The target is a thioredoxin family protein from Planctomycetota: MIGWTASLIIQVAFLSSFNSSYQKAFDQAEKEGKPLLVLVGADWCPGCRTMKDEKIPELERDGGLEQVVFATVNTDEKPELSKRLLRGNSIPQLVLFVHNGESWRRFQLTGVHEPGSIRQFIRKQVARARAGSDESSESDDGT

The starting binder is a nanobody, numbered sequentially along its chain: DVQLQASGGGSVQAGGSLRLSCVASQNISSINAWGWYRQVPGSQRERVALILMNILFYAGSVEGRFTISRDNAKNSIYLQMNNLKPEDSAVYYCRAEGSGSYWGQGTQVTVSS

The predicted pose of the binder on its target:
Amino acid sequence: MIGWTASLIIQVAFLSSFNSSYQKAFDQAEKEGKPLLVLVGADWCPGCRTMKDEKIPELERDGGLEQVVFATVNTDEKPELSKRLLRGNSIPQLVLFVHNGESWRRFQLTGVHEPGSIRQFIRKQVARARAGSDESSESDDGT
Amino acid sequence: DVQLQASGGGSVQAGGSLRLSCVASQNISSINAWGWYRQVPGSQRERVALILMNILFYAGSVEGRFTISRDNAKNSIYLQMNNLKPEDSAVYYCRAEGSGSYWGQGTQVTVSS
């Protein structure tokens, strides 16, 4: 006997923005004590696709993302978040958030960049954020 | 030194709303991160919402229900809490980070079913 009186599967549509990838990435970055790196772009944007599909994956394979938590933000899917993340109207942009033990710092890199340049950007800005936290007491001893 | 004064807690039935306020004692232009945290007895304090250099972050459990905002003219930040649930019951703290890290005293939020 076919007992296929179809079970009514009630799907509840969630109206709120379900945990966006950048929100989860921020929570992870805070938990692990790592910087957060965000790529802001759009699917129609050729440079954004180059960053997302070629340069960032190459950087990841080379170990260049090991010290960060990485997320993407799509400007068409999240326009209000994107407006707050972008400086100016250009895409793609990389946004780096670093907590230096006292406060958060934010840094920006606009355009398409090679993996080596992105790695240097990350290393330089993390070092700058840390130096800012120690600046008031750094000159006590060695000079 | 910045001192933070949090207020607006209280008791409400599930589905209700509350608005928390946090007033700073001084000009807050040098503060680049503002947040609301909550703590249930016996648990660690958890971040609920953050304004980081105009970027808004929310805990997943409150996204879509809570809104953090800032009024620089009043040296204040707010947390609008809508559609409250019993699991939102906690002591809520505001925090400011900039040239230092500052905490307000807690304000109790109690949501009854």
């Amino acid at each position: 006997m076919i007992g296929w009186t179809a079970s009514l599967i009630i799907q509840v549509a969630f109206l709120s923005s379900f945990n966006s990838s950048y929100q989860k990435a921020f929570d992870q970055a805070e938990k692990e004590g790592k910087p957060l790196l965000v790529l802001v772009g759009a699917d129609w944007c050729p440079g954004c696709r180059t960053m997302k599909d070629e340069k960032i994956p190459e950087l990841e394979r080379d170990g260049g993302l090991e010290q960060v938590v990485f997320a993407t933000v799509n400007t068409d899917e999240k326009p209000e978040l994107s407006k707050r993340l972008l400086r100016g109207n250009s895409i793609p942009q990389l946004v780096l958030f670093v907590h230096n033990g006292e406060s958060w710092r934010r840094f920006q890199l606009t355009g398409v960049h090679e993996p080596g340049s992105i790695r240097q950007f990350i290393r330089k800005q993390v070092a700058r954020a840390r130096a800012g936290s120690d600046e008031s007491s750094e000159s006590d001893d060695g000079t | 030194d910045v001192q933070l004064q949090a207020s607006g807690g209280g008791s409400v039935q599930a589905g209700g709303s509350l608005r928390l306020s946090c007033v700073a004692s001084q000009n807050i232009s040098s503060i680049n991160a503002w947040g609301w945290y909550r703590q249930v007895p016996g648990s660690q304090r958890e971040r609920v919402a953050l304004i980081l250099m105009n970027i808004l972050f929310y805990a997943g459990s409150v996204e879509g229900r809570f809104t953090i905002s800032r009024d620089n003219a009043k040296n204040s930040i707010y947390l609008q809490m809508n559609n409250l649930k019993p699991e939102d019951s906690a002591v809520y703290y505001c925090r400011a980070e900039g040239s230092g890290s500052y905490w307000g005293q807690g304000t109790q939020v109690t949501v009854s079913s």

All structures and outcomes here are computed predictions, not measurements.

## Round 1

Problem: Binder E97, in CDR3, hydrogen-bonds to target H99. What does E97L do to the predicted strength of the complex?

Solution: It strengthens it, and this design becomes the reference. The pose shifts: L97 rests against target F26 and E30, and its backbone bonds to target W104. Framework R47 loses target F26 and E30 but gains a bond to Q23. Leucine probably suits this aromatic and acidic patch better than a negative charge does.

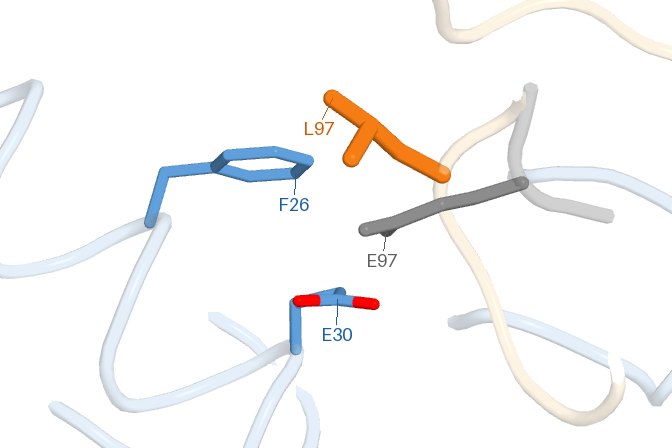
E97L near target F26 and E30, with the old binder overlaid on the new pose (old side chain gray, new orange, target blue). Dashes in these pictures mark polar contacts in a single prediction; only those that persist from model to model count as bonds in the text.

## Round 2

Problem: The backbone of binder N54, in CDR2, hydrogen-bonds to target R84. After N54A, does predicted binding go down?

Solution: Yes, it goes down. A54 makes no lasting contact, although binder M53 gains target W104 and R105. Since the lost bond comes from the backbone, asparagine may support the loop shape that presents it.

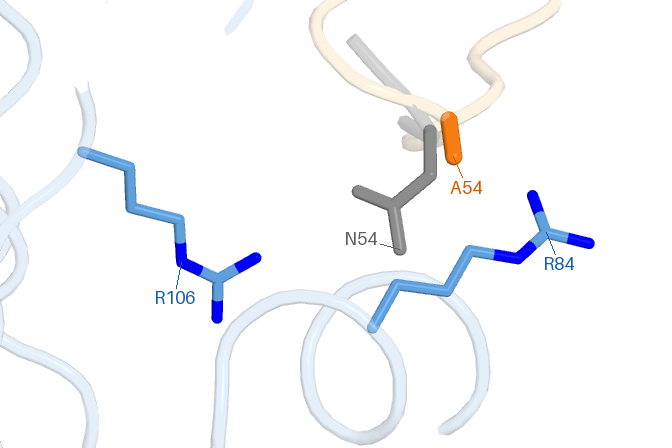
N54A with target R84 and R106.

## Round 3

Problem: Binder N32, in CDR1, contacts target S103 and W104, bonding to the latter's backbone. Binder N54 bonds to target R84, and CDR3's S99 grazes target H99 and G101. Does N32T+N54R+S99T strengthen or weaken the modelled complex?

Solution: It weakens it greatly, and no reliable pose emerges. Disturbed hydrogen bonds in two loops could be responsible, but the mutations cannot be judged separately.

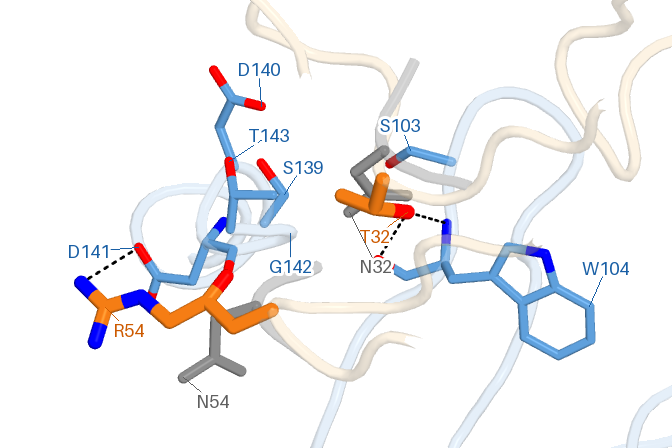
N32T and N54R with target S103, W104 and S139 through T143.

## Round 4

Problem: Binder S30, in CDR1, brushes target E102 and S103, while L56, in CDR2, lies against target R84. How is predicted binding affected by S30D+L56V?

Solution: Negatively, and the binder's placement becomes uncertain. Aspartate may repel target E102, or the shorter valine may fit less well against R84.

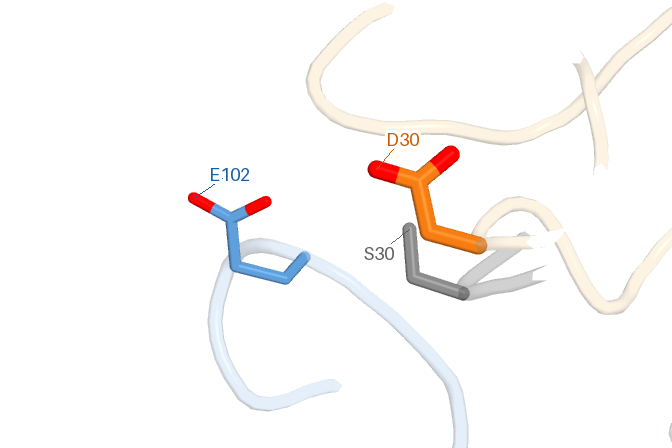
S30D with target E102.

## Round 5

Problem: Binder M53, in CDR2, contacts target F97 and R106, and the backbone of G98, in CDR3, bonds to target E30. Is M53L+G98R expected to bind worse than the reference?

Solution: Yes, worse. L53 keeps the same partners, R98 forms a salt bridge with target E102, and binder A33 meets target W104. Losing glycine's backbone bond or flexibility may outweigh these gains, though neither mutation is tested alone.

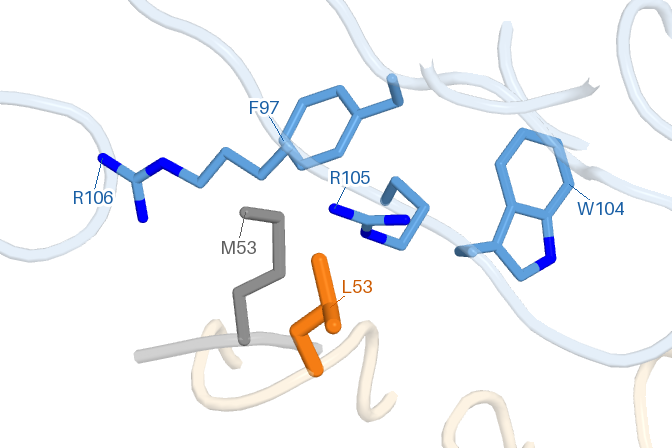
M53L among target F97, W104, R105 and R106.

## Round 6

Problem: Binder I31, in CDR1, only skims target E102, and binder G98 bonds to target E30. Following I31P+G98Y, how does predicted binding compare with the reference?

Solution: It is far worse, with no dependable pose. Adding proline and removing glycine both restrict the backbone, which may distort either loop.

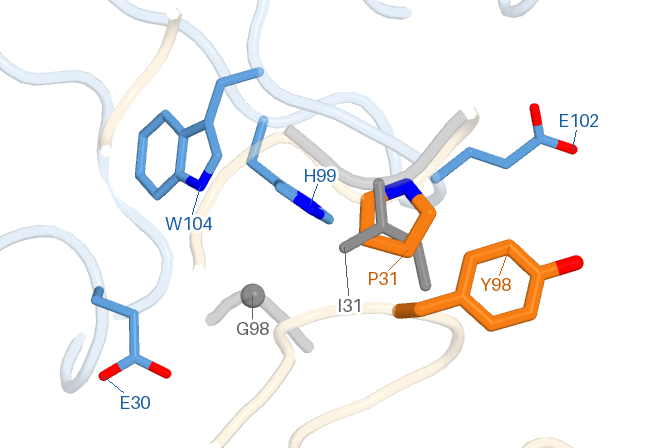
I31P+G98Y overlaid on the earlier pose, with target E30, H99, E102 and W104.

## Round 7

Problem: Binder I31 has just that faint contact with target E102. What does I31F do to the computed strength of the complex?

Solution: It weakens it sharply, leaving the pose unresolved. So marginal a contact does not explain the loss; perhaps isoleucine helps shape CDR1.

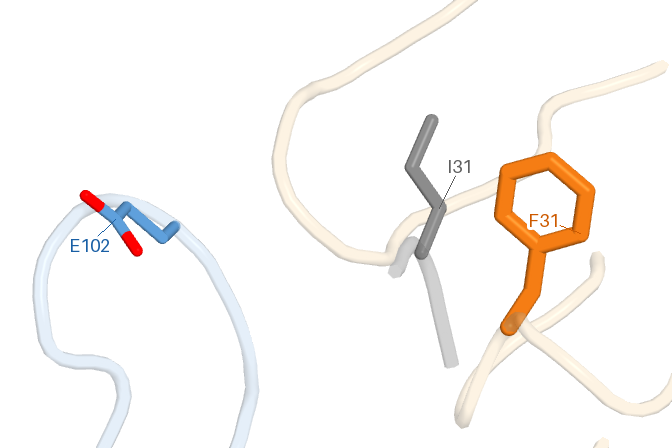
I31F with target E102.

## Round 8

Problem: Binder L52, in CDR2, nestles among target F26, F97 and W104. After L52I, does predicted binding fall?

Solution: Yes, it falls. I52 keeps target F26 and F97 but loses W104, which binder A33 now touches. Binder R47 also loses its bond to the backbone of target Q23. Branching closer to the backbone probably fits this aromatic cluster less well.

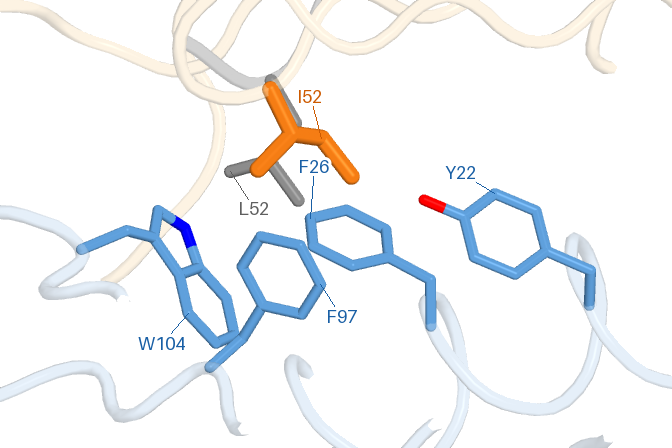
L52I among target Y22, F26, F97 and W104.

## Round 9

Problem: Binder S30 and I31 lightly touch target E102, while binder N32 engages target S103 and W104. Does S30R+I31H+N32H strengthen or weaken the predicted complex?

Solution: It weakens it severely, and the binder cannot be placed with confidence. The cause is not isolated, but CDR1 may lose its shape or its bond to the backbone of target W104.

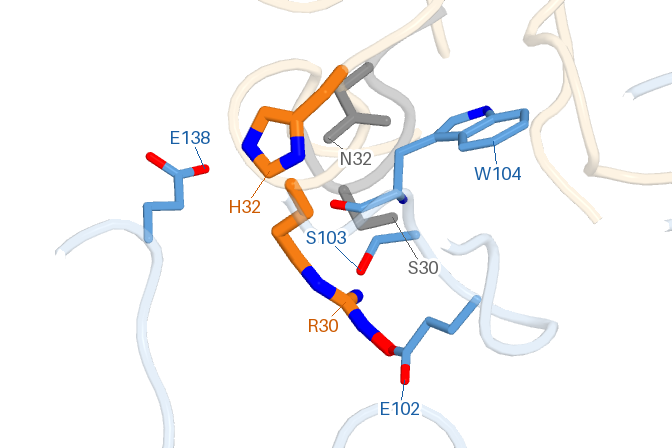
S30R and N32H with target E102, S103, W104 and E138.

## Round 10

Problem: Binder I55, in CDR2, leans on target R84 and F97. How does I55V affect predicted binding?

Solution: It makes little difference, so the reference still carries only E97L. V55 keeps target R84 and trades F97 for Y22 and L85. Binder M53 gains target W104, and binder N54 bonds to target R106. The gains and losses seem to balance.

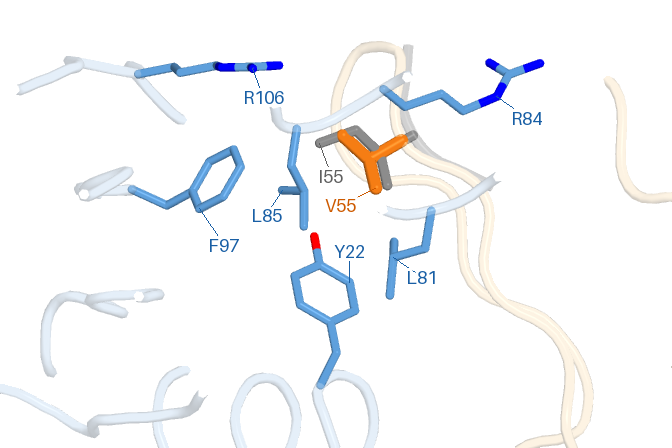
I55V among target Y22, L81, R84, L85, F97 and R106.

## Round 11

Problem: Binder Y58, in CDR2, scarcely reaches target Q23. Is Y58Q expected to bind worse than the reference?

Solution: Yes, far worse, and without a trustworthy pose. The target contacts do not account for this. The aromatic ring may instead support the binder's own structure.

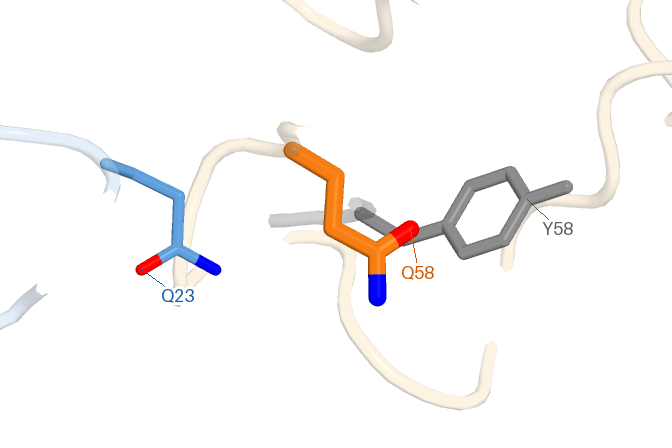
Y58Q with target Q23.

## Round 12

Problem: In the binder's CDR2, M53 touches target F97 and R106, I55 touches target R84 and F97, and F57 touches target Q23. Following M53V+I55V+F57D, how does predicted binding compare with the reference?

Solution: It is far better, and all three mutations carry forward. The valines keep the old partners, with V53 adding target W104 and V55 adding target L85. D57 contacts target Y22, Q23 and L81, bonds through its backbone to Q23, and forms a salt bridge with K78. The backbone bond to target R84 passes from binder N54 to L56, while binder L97 loses its bond to target W104. Smaller side chains plausibly let CDR2 sit more snugly.

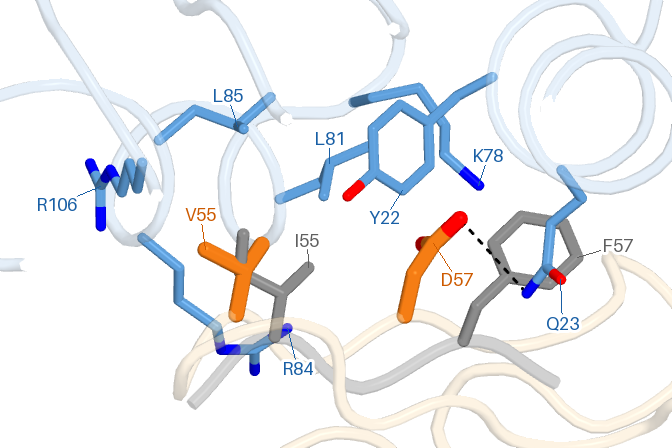
I55V and F57D with target Y22, Q23, K78, L81, R84 and L85.

## Round 13

Problem: Binder L52 sits among target F26, F97 and W104, and binder L56 both touches and bonds to target R84. What does L52I+L56D do to the modelled strength of the complex?

Solution: It weakens it. I52 adds target Y22, and D56 forms a salt bridge with target R84 but loses the backbone bond. CDR3 gains a bond to target E30 while losing those to H99 and E102. An exposed charge pair may not repay these losses, and L52I is already unfavorable alone in round 8.

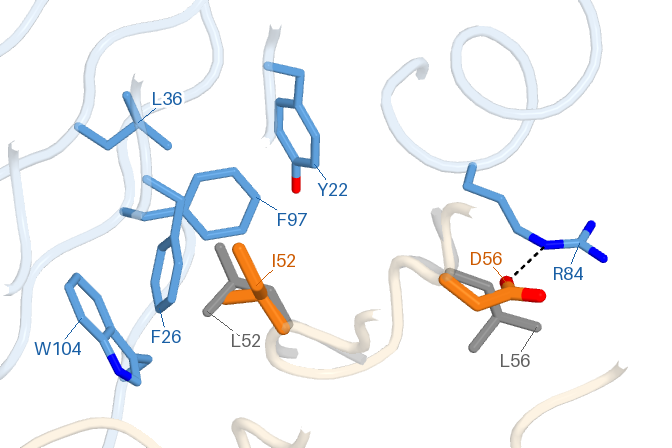
L52I+L56D with target Y22, F26, R84, F97 and W104.

## Round 14

Problem: Binder L52 and L56 have those same partners, and the backbone of G98 bonds to target H99. After L52V+L56D+G98L, does predicted binding drop?

Solution: Yes, it drops. V52 retains the aromatic partners and D56 pairs with target R84, but L98 finds no stable contact. Backbone bonds to target R84, H99 and E102 disappear again, a possible shared cause with round 13.

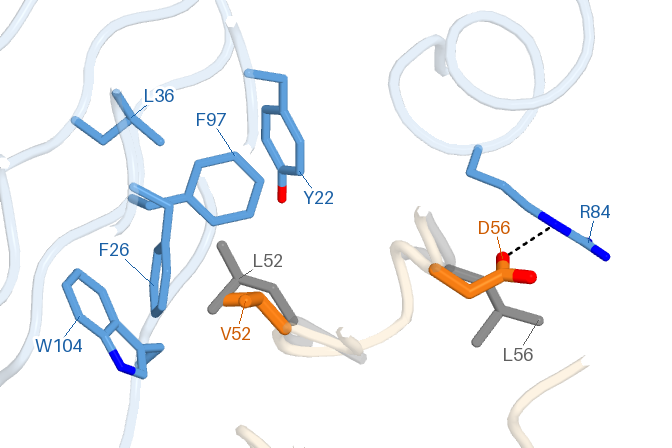
L52V and L56D with target Y22, F26, R84, F97 and W104.

## Round 15

Problem: Binder D57 engages target Y22, Q23, K78 and L81. Does D57F strengthen or weaken the computed complex?

Solution: It weakens it. F57 still touches target Y22 and Q23, but gives up L81, the K78 salt bridge and the Q23 hydrogen bond. Binder L50 also loses target Q23. This reversal isolates D57 as a contributor in round 12, probably because a small polar group fits here better than a ring.

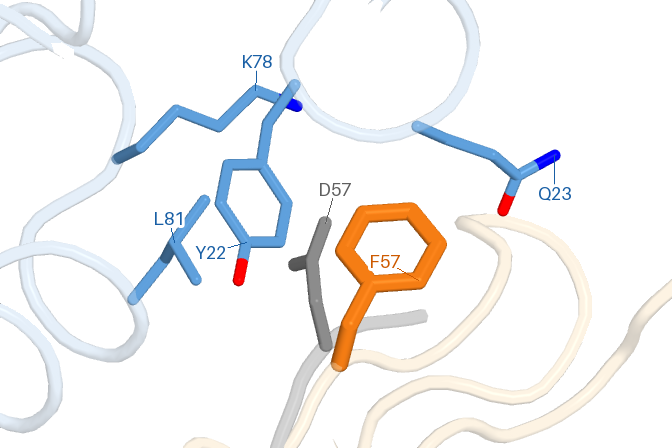
D57F with target Y22, Q23, K78 and L81.

## Round 16

Problem: Binder A33, in CDR1, grazes target W104, and binder S99 bonds backbone to backbone with target E102. How is predicted binding affected by A33Y+S99A?

Solution: Positively, and both mutations join the reference. Y33 meets target F26 as binder L50 leaves it, and A99 preserves the backbone bond. Binder Y58 gains a backbone bond to target Q23, while D57 loses its salt bridge to target K78. The new aromatic contact is a likely benefit, though neither mutation is tested alone.

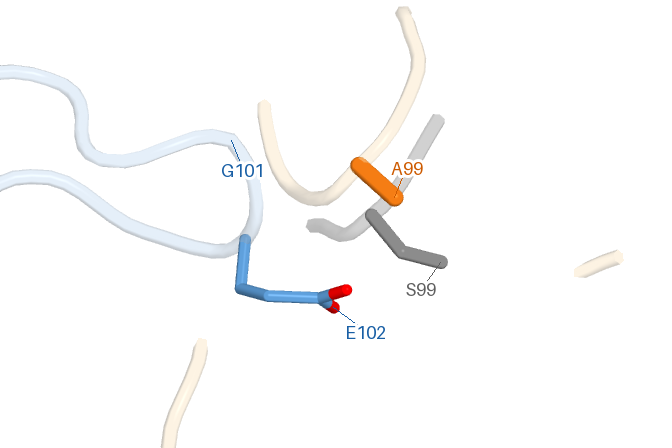
S99A with target G101 and E102.

## Round 17

Problem: Binder V55 fits against target R84, L85 and F97. Is V55Y expected to bind worse than the reference?

Solution: Yes, far worse, with no convincing pose. A site that accepts isoleucine and valine about equally probably lacks room for tyrosine.

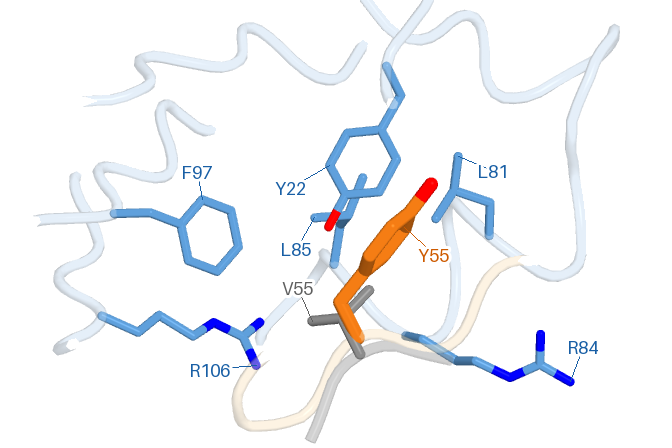
V55Y overlaid on the earlier pose, with target Y22, L81, R84, L85 and F97.

## What the predictions favor

The best design, predicted to bind far better than the start, carries A33Y+M53V+I55V+F57D+E97L+S99A: DVQLQASGGGSVQAGGSLRLSCVASQNISSINYWGWYRQVPGSQRERVALILVNVLDYAGSVEGRFTISRDNAKNSIYLQMNNLKPEDSAVYYCRALGAGSYWGQGTQVTVSS

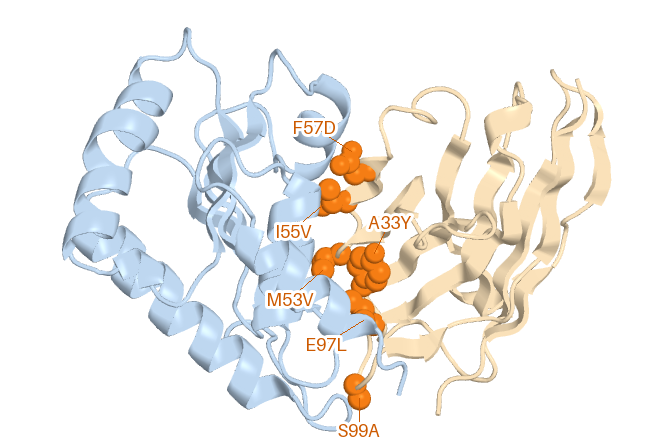
The final complex, with the target pale blue, the binder pale orange and mutated side chains as orange spheres.

The predictions favor a closely fitted hydrophobic cover for target F26, F97, W104 and L85. On the binder, that means leucine at 52 and 97 and compact aliphatic side chains at 53 and 55, with Y33 also reaching target F26.

Polar contacts surround this core. Binder D57 is preferred over phenylalanine beside target Y22 and Q23, while binder R47 and R95 pair with target D27 and E30, respectively. Binder N32 bonds to the backbone of target W104, and the backbones of binder L56, Y58, G98 and A99 bond to target R84, Q23, H99 and E102, in that order.

The predictions disfavor isoleucine at binder position 52, a large ring at 55, and replacing I31, N54 or Y58, however sparse their contacts look. Changes at binder 30, 32, 56 and 98 also fare poorly, though only tested in combinations. Preserving loop shape and backbone hydrogen bonds appears to count for more than adding a salt bridge to target R84 or E102.